# Fitting an antibody to the strands of YqfC

A surface made of β-strands poses a mixed chemical problem. Greasy side chains favor burial, charged ones beside them need water or a partner, and exposed backbone groups make hydrogen bonds only at the proper angle. The site considered here, on the sporulation protein YqfC from the Terrabacteria group, presents all of these to an antibody Fv. Every structure and binding effect below is a model prediction, and none is an experimental finding.

Target sequence: MLNVIDNALRDKNYYVCLYDNCVYIYNYEVIISFGKSSIALKACDKKICISGNDLKIKKLMTKELLIEGDIKSVKYE

Starting antibody: VH: EVQLQQSGPELVKPGASVKMSCKASGYDFEDYLMHWVKQKPGQGLEWIGFIIPENNLAKYNEKFKGKATLTSDKSSSTAYMELSSLTSKDSAVYYCARLYSDTGDKSYWGQGTTLTVSS VL: DVLMTQTPLSLPVSLGDQASISCRSSQSLRSRNYPDRFEWYLQKPGQSPKLLIYKRDKLYSGVPDRFSGSGSGTDFTLKISRVEAEDLGVYYCFQSDYYPYTFGGGTKLEIK

The two are predicted to dock like this:
Amino acid sequence: MLNVIDNALRDKNYYVCLYDNCVYIYNYEVIISFGKSSIALKACDKKICISGNDLKIKKLMTKELLIEGDIKSVKYE
Amino acid sequence: EVQLQQSGPELVKPGASVKMSCKASGYDFEDYLMHWVKQKPGQGLEWIGFIIPENNLAKYNEKFKGKATLTSDKSSSTAYMELSSLTSKDSAVYYCARLYSDTGDKSYWGQGTTLTVSS
Amino acid sequence: DVLMTQTPLSLPVSLGDQASISCRSSQSLRSRNYPDRFEWYLQKPGQSPKLLIYKRDKLYSGVPDRFSGSGSGTDFTLKISRVEAEDLGVYYCFQSDYYPYTFGGGTKLEIK
């Protein structure tokens, strides 16, 4: 299913998939901050900041995180 | 002013379940995670997990999966923790808390609920 | 899990003494790009824990400047320059860089 993504990420501990109205994160370490306009998380010792409108955590699994909303940016910080 | 008001002490028999509450006031309950922490006498503090009040998704310390169930009722601004299959190892003080680390804002703790599981 | 090891377990002091409490994590908490998510709490008898230090070395609101935090990576220290009676209780270190969040075992600051 994610063969292309798996090949691109073979040397990485995590990955982020951006869709129209959501962001999927595999193997996140911790949620750093939580809010309607911004959610930040840590993966592989990096802070990843997701900005937008009406952001919500849609799925919260052991290693998987799905954020839904009007996504404006995904940044390393 | 922010307050986290926890339910009163519980004395229960082994094998039973208990559900304790944490009522939040002075802030928008849906906007912040609610954490639960266990403290045994003479032992340190153990993080149990958190609940997202907006949609009732929860994250657990693996040690407490199957033991603790976290829920909330946003209409009453109340978080709940149910502990099942109680043993003497569950006797402790349990805190609800809004942690500084989540938002970089403020730290608030409830007064604690003492659970005693008598043999 | 990140194991947080505090020393000493008990620290008897006289009022006015300097006090030093150590906390060691089983894995590094340091990120190259932002400060550790490391905190110190004080729990007085019959009370809930109260935040003293956040981000390793920042004083929480209302905490006197006789408290200071330092360290990095795996080794962290809380210092009290002049112990007052209100400082007595149990101190806990805490990390929120990794799930599960973990606390140290506690250090009881008490009068000799």

Antibody residues are marked VH or VL, and unmarked residues belong to the target. Numbering runs sequentially along each chain and follows no antibody scheme. Each design is made from, and compared with, the best so far, called the working design.

## VH CDR2 and the VL loops

At the start, VH F50 rests on target L60, and VH L57 on target I57, K59 and L60. VL Y98 lies against K42, while VL R30 grazes D45. What does VH F50H/L57I with VL R30F/Y98F do?

Predicted binding is reduced, and the model finds no reliable placement for the antibody. A more polar ring and a differently branched side chain may cover L60 less well, though the VL mutations could also contribute.

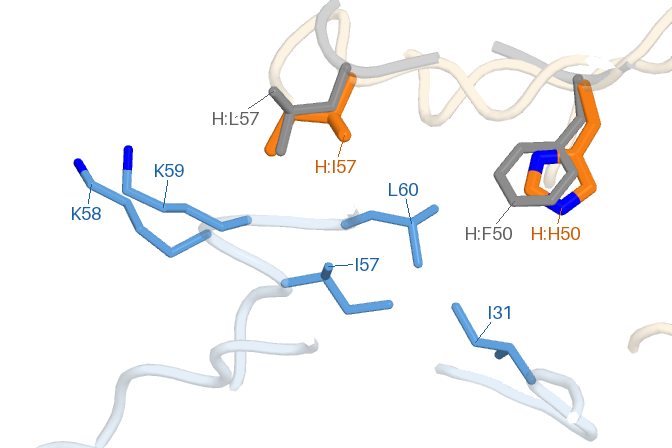
VH F50H/L57I near target I57, K59 and L60, with old side chains gray, new ones orange and target residues blue. Only one of the repeated predictions is pictured each time, with dashes for its possible hydrogen bonds; the text goes by what most predictions agree on, which may be fewer bonds.

VH I52 touches F34 and I57. VL Y99 lies across E29 and V30 and hydrogen-bonds to the backbone of I31. How does VH I52V with VL Y99E fare?

The pair is predicted to be very damaging, leaving no dependable complex. Both mutations remove nonpolar surface, and one puts an acid near E29. The starting interface may have too little support elsewhere to absorb this.

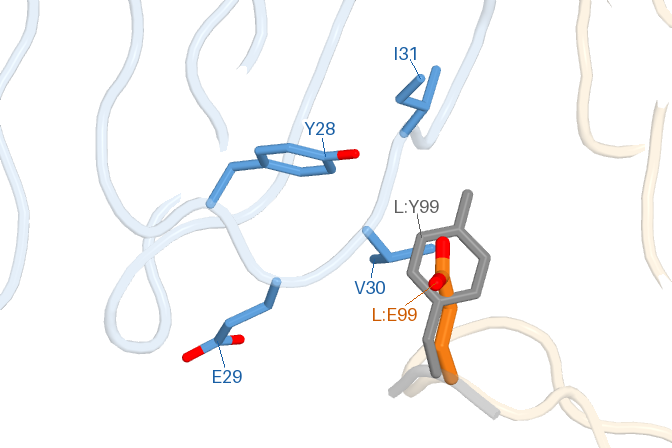
VL Y99E beside target E29, V30 and I31.

VH N55 hydrogen-bonds to the I57 backbone, close to where VH F50 and VH I52 cover L60, F34 and I57. What follows from VH F50L/I52M/N55W, together with VL Y98W at the K42 contact?

Predicted binding is reduced. VH M52 reaches F34, I57 and L60, VH W55 covers F34, K56 and I57, and VL W98 moves to E29. However, the I57 hydrogen bond disappears, VH L50 loses its hold on the target, and VL R37 lets go of I32. The added bulk apparently fails to repay these losses.

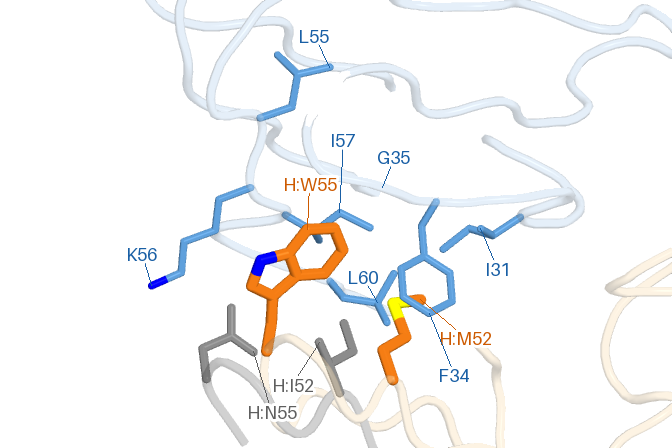
VH I52M/N55W near target F34, K56, I57 and L60.

VL N33 only brushes E77, and VL Y98 leans on K42. What is the effect of the larger aromatics in VL N33Y/Y98W?

Predicted binding is essentially unchanged, and the mutations are not kept. VL Y33 meets D45, K46 and E77, while VL W98 again turns to E29. Rings laid against charged, probably well-hydrated residues may add contact without adding much stability.

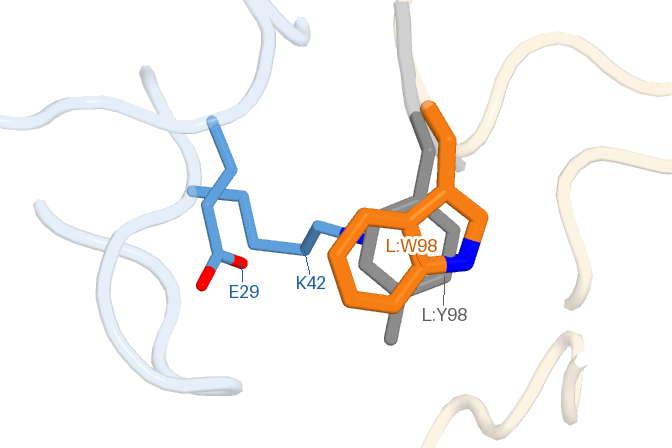
VL Y98W with target E29 and K42.

VL S31 sits at the fringe of D45, and VL Y99 spans E29, V30 and the I31 backbone. What happens with VL S31K/Y99W?

Predicted binding is sharply reduced, with no trustworthy arrangement to inspect. Tryptophan is aromatic but cannot reproduce tyrosine's shape or hydrogen-bond geometry, which may matter in this setting. The lysine's share is unknown.

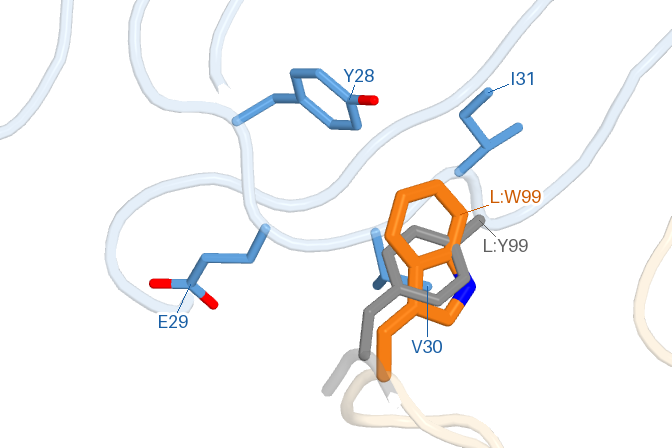
VL Y99W beside target Y28, E29, V30 and I31.

VH L57 covers target I57, K59 and L60, while VL Y34 covers I32 and K47. How does the interface respond to VH L57G with VL Y34Q?

This design is predicted to be very harmful, and its docking is uncertain. Glycine removes a side chain and glutamine replaces a broad ring, so nonpolar cover is probably lost in separate parts of the site at once.

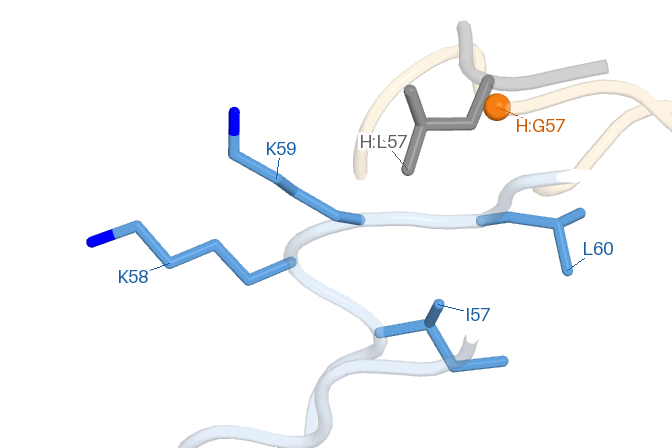
VH L57G near target I57, K58, K59 and L60.

VH A58 makes glancing contact with L60, and VL Y99 still engages E29, V30 and I31. What comes of VH A58I with VL Y99L?

Predicted binding is greatly reduced, and no clear binding mode emerges. Leucine's side chain cannot hydrogen-bond to I31. The starting antibody may depend on that bond, although each replacement of this tyrosine has come with another mutation.

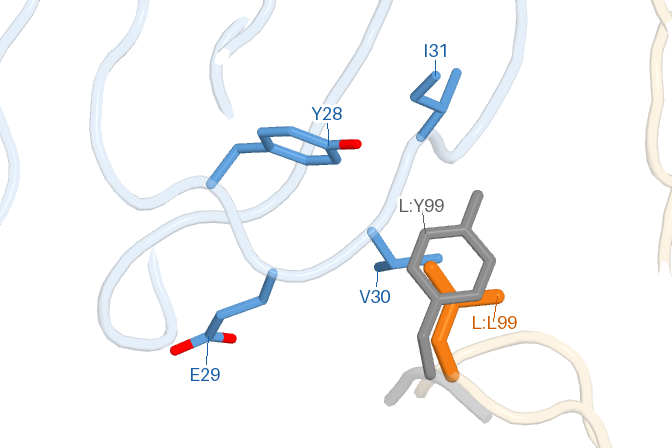
VL Y99L beside target E29, V30 and I31.

## The VH loops around F34 and the nearby lysines

The working design is still the starting one. VH I52 touches F34 and I57, VH N55 bonds to the I57 backbone, VH S101 skims I32, and VH G104 has no lasting contact. What does VH I52V/N55D/S101N/G104E do?

Predicted binding is improved, and this becomes the working design. VH V52 keeps its partners, VH D55 retains the backbone bond while reaching K56, and VH N101 settles on S33. VH E104 stays clear of the target. Elsewhere, VH E30 gains a salt bridge to K36 and VH D102 meets I32 and K47, though VL R37 loses its bond to I32. Added negative charge plausibly suits this lysine-rich surface, but no single mutation can take the credit.

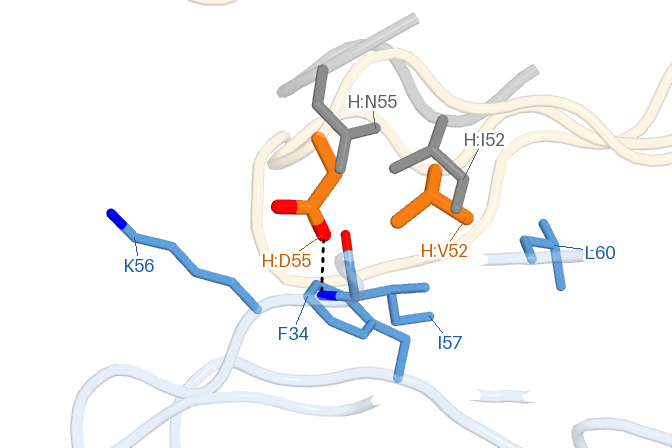
VH I52V/N55D near target F34, K56 and I57.

VH N101 now rests on S33, and VL R30 against D45. What is the result of VH N101S with VL R30N?

The pair is predicted to be harmful. Both contacts go, VH D102 stops packing against I32 and K47, and VH D55 leaves K56. The asparagine may help position its loop, though the lost arginine could matter too.

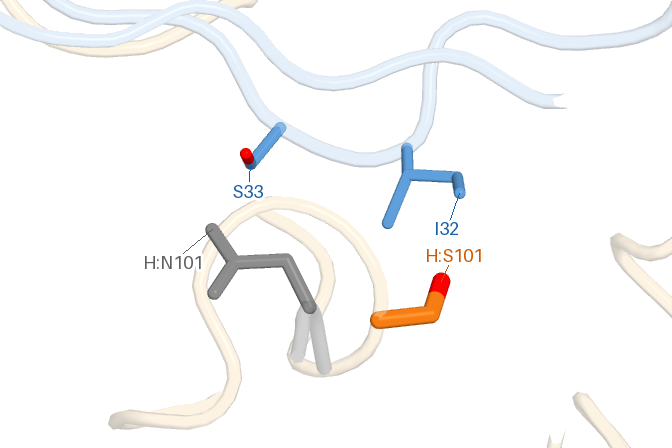
VH N101S beside target I32 and S33.

VH D55 contacts K56 and I57, while VH D102 touches I32 and forms a salt bridge with K47. What happens when VH D55N/D102N turns both acids into amides?

Predicted binding is reduced. VH N55 keeps the I57 backbone bond and VH N102 stays on I32, but neither engages its lysine. Because the shapes hardly change, this suggests that charge matters at one or both positions.

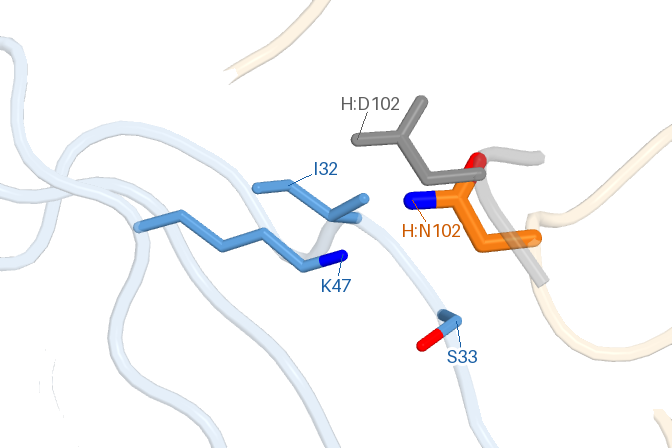
VH D102N near target I32, S33 and K47.

VH D28 grazes K36, VH L33 sits on F34, VH D55 holds K56 and I57, and VH K59 hydrogen-bonds to Y28. How does VH D28E/L33S/D55L/K59M fare?

It is predicted to be severely damaging, and the model cannot settle on a complex. Serine offers F34 little nonpolar surface, while leucine and methionine lack the polar groups they replace. Any of these mismatches could be responsible.

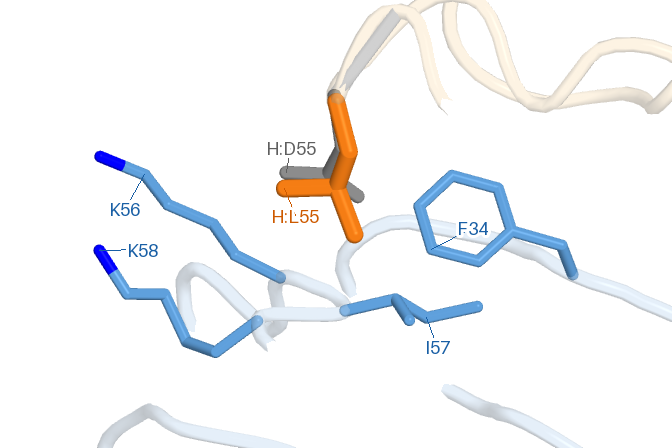
VH D55L, overlaid on the working design's pose, near target F34, K56, I57 and K58.

VH N101 lies against S33, and VL R37 against neighboring I32. What do the more hydrophobic VH N101W and VL R37M bring?

Predicted binding is strongly reduced, with the antibody's position left in doubt. Tryptophan may be too large for the space beside S33, and methionine cannot supply arginine's polar interactions.

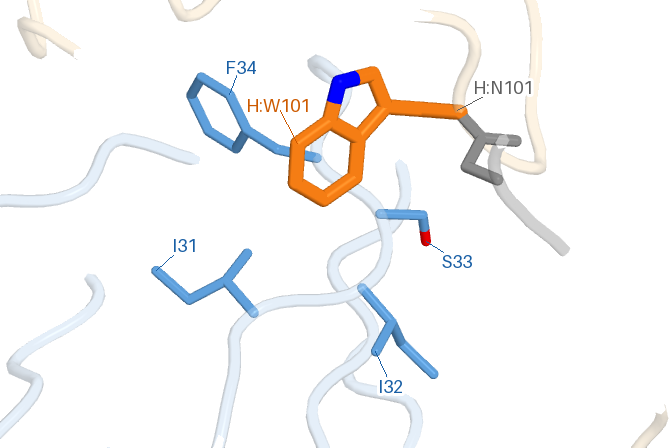
VH N101W beside target I32, S33 and F34.

VH D31 touches G35 and hydrogen-bonds to the K36 backbone, much as VH D55 touches K56 and bonds to the I57 backbone. What follows from VH D31N/D55W?

The design is predicted to be very harmful. VH W55 spreads over F34, K56 and I57, but VH N31 merely brushes F34, and both backbone bonds vanish. As with the earlier tryptophan here, broader packing seems a poor exchange for well-placed polar contacts.

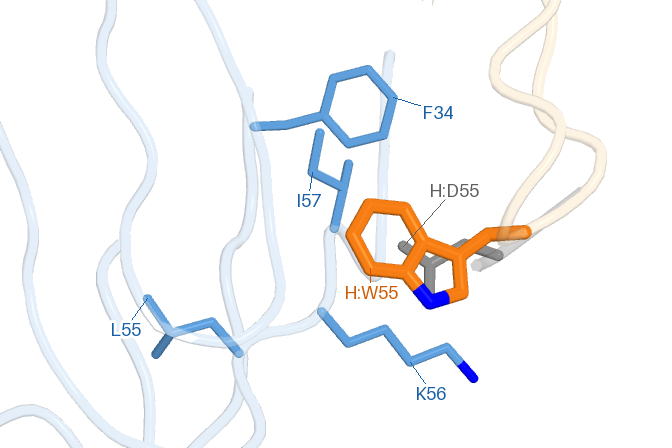
VH D55W near target F34, K56 and I57.

## The CDR1 loops and VL CDR3

VL Y34 lies over I32 and K47, and VL S96 is just within reach of V30. What does VL Y34V/S96P do?

Predicted binding is reduced. VL V34 keeps only K47, and VL P96 remains marginal. Across the interface, VH V52 loses F34 and VH D55 loses its backbone bond, so the smaller side chain or stiffer loop may shift the whole antibody.

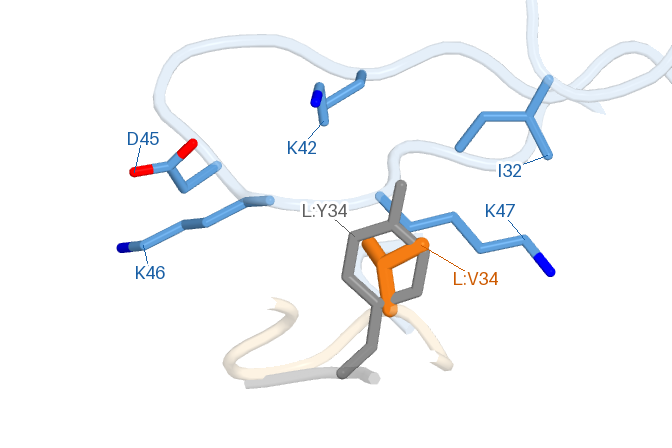
VL Y34V with target I32, K42 and K47.

VH D28 skirts K36, VH E30 forms a salt bridge with it, VH L33 touches F34, and VH F50 touches L60. What is the effect of VH D28G/E30N/L33I/F50V?

The set is predicted to be highly damaging and yields no credible complex. It removes acids near K36 while reshaping or shrinking hydrophobic contacts, and either change could explain the result.

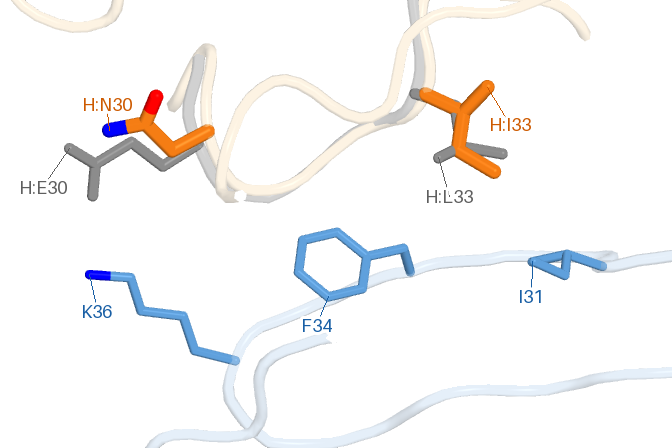
VH E30N/L33I near target I31, F34 and K36.

VL R32 lightly touches D45, and VL Y98 now only skims V30, K42 and D45. How does VL R32K/Y98K turn out?

The pair is predicted to be helpful and is carried into the working design. VL K32 makes a backbone hydrogen bond with D45, VL K98 only grazes V30, and VL D97 loses its backbone bond with K42. This exchange of contacts does not clearly explain the gain.

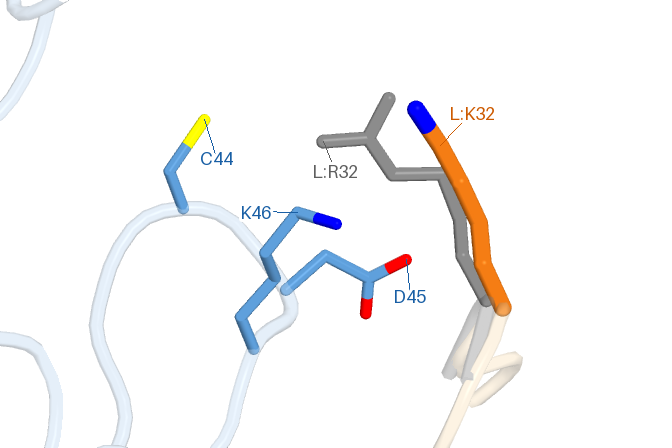
VL R32K beside target C44, D45 and K46.

VH E30 pairs with K36, VH V52 touches F34 and I57, VH K59 bonds to Y28, and VL Y101 brushes V30 and I31. What comes of VH E30L/V52M/K59S with VL Y101M?

Predicted binding is greatly reduced. VH M52 adds L60, but the K36 salt bridge and Y28 bond are gone, and VL M101 makes no stable contact. VH D31 also releases G35 and K36, while VL K98 approaches the like-charged K42. The polar losses probably outweigh the extra packing.

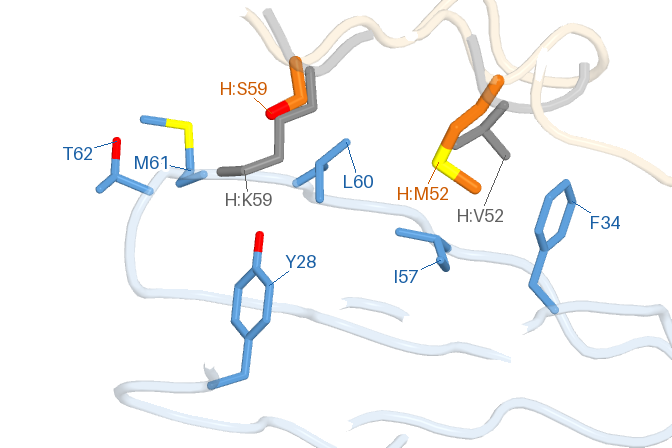
VH V52M/K59S near target Y28, F34, I57 and L60.

In the working design, VH E30 retains its salt bridge to K36, and VL Y99 its contacts with E29, V30 and the I31 backbone. What does VH E30T with VL Y99E do?

The combination is predicted to be advantageous and is kept. VH T30 hydrogen-bonds to K36, while VL E99 makes only faint contact with the tyrosine's former partners. VH F50 gains I31, and VH K59 settles against Y28 and L60. VL Y99E was part of a large predicted loss in the starting antibody, so its effect probably depends on context. The VH contacts acquired since then may make the tyrosine dispensable.

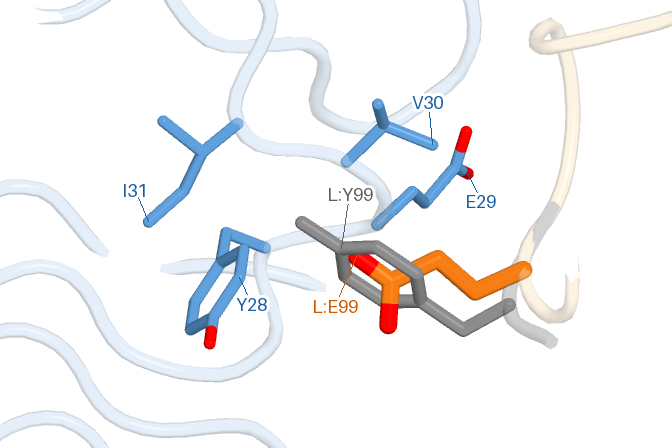
VL Y99E beside target Y28, E29, V30 and I31.

## The whole interface

This last design is the best overall, with predicted binding greatly improved over the start and a confidently modelled interface. It carries VH E30T/I52V/N55D/S101N/G104E and VL R32K/Y98K/Y99E.

Final antibody: VH: EVQLQQSGPELVKPGASVKMSCKASGYDFTDYLMHWVKQKPGQGLEWIGFIVPEDNLAKYNEKFKGKATLTSDKSSSTAYMELSSLTSKDSAVYYCARLYNDTEDKSYWGQGTTLTVSS VL: DVLMTQTPLSLPVSLGDQASISCRSSQSLRSKNYPDRFEWYLQKPGQSPKLLIYKRDKLYSGVPDRFSGSGSGTDFTLKISRVEAEDLGVYYCFQSDKEPYTFGGGTKLEIK

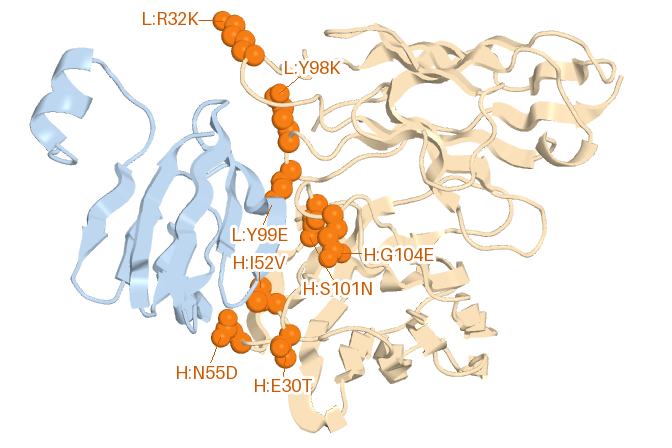
The final complex, with the target pale blue, the antibody pale orange and side chains that differ from the start as orange spheres.

The predictions favor a fitted hydrophobic center, in which VH L33, VH F50, VH V52 and VH L57 cover target I31, F34, I57 and L60. Valine is enough at VH position 52, where designs with methionine reach further without predicted benefit.

Around that center, they favor short acids facing the target's lysines: VH D28 and VH D31 at K36, VH D55 at K56, VH D102 at K47, and VL D97 at K42. Small polar residues suit VH positions 30 and 101, while VL Y34 and VL R37 provide larger surfaces against K47 and I32. The target's backbone is engaged too, at K36 by VH D31, at I57 by VH D55, and at T62 by VH K59, which also bonds to Y28. VL Y101 now supplies the I31 bond once made by VL Y99.

The predictions disfavor designs that strip the hydrophobic center, neutralize the acids at VH positions 55 and 102, or trade backbone hydrogen bonds for greasy bulk. These preferences come from mutations made in groups, so each is best retested when the surrounding interface changes.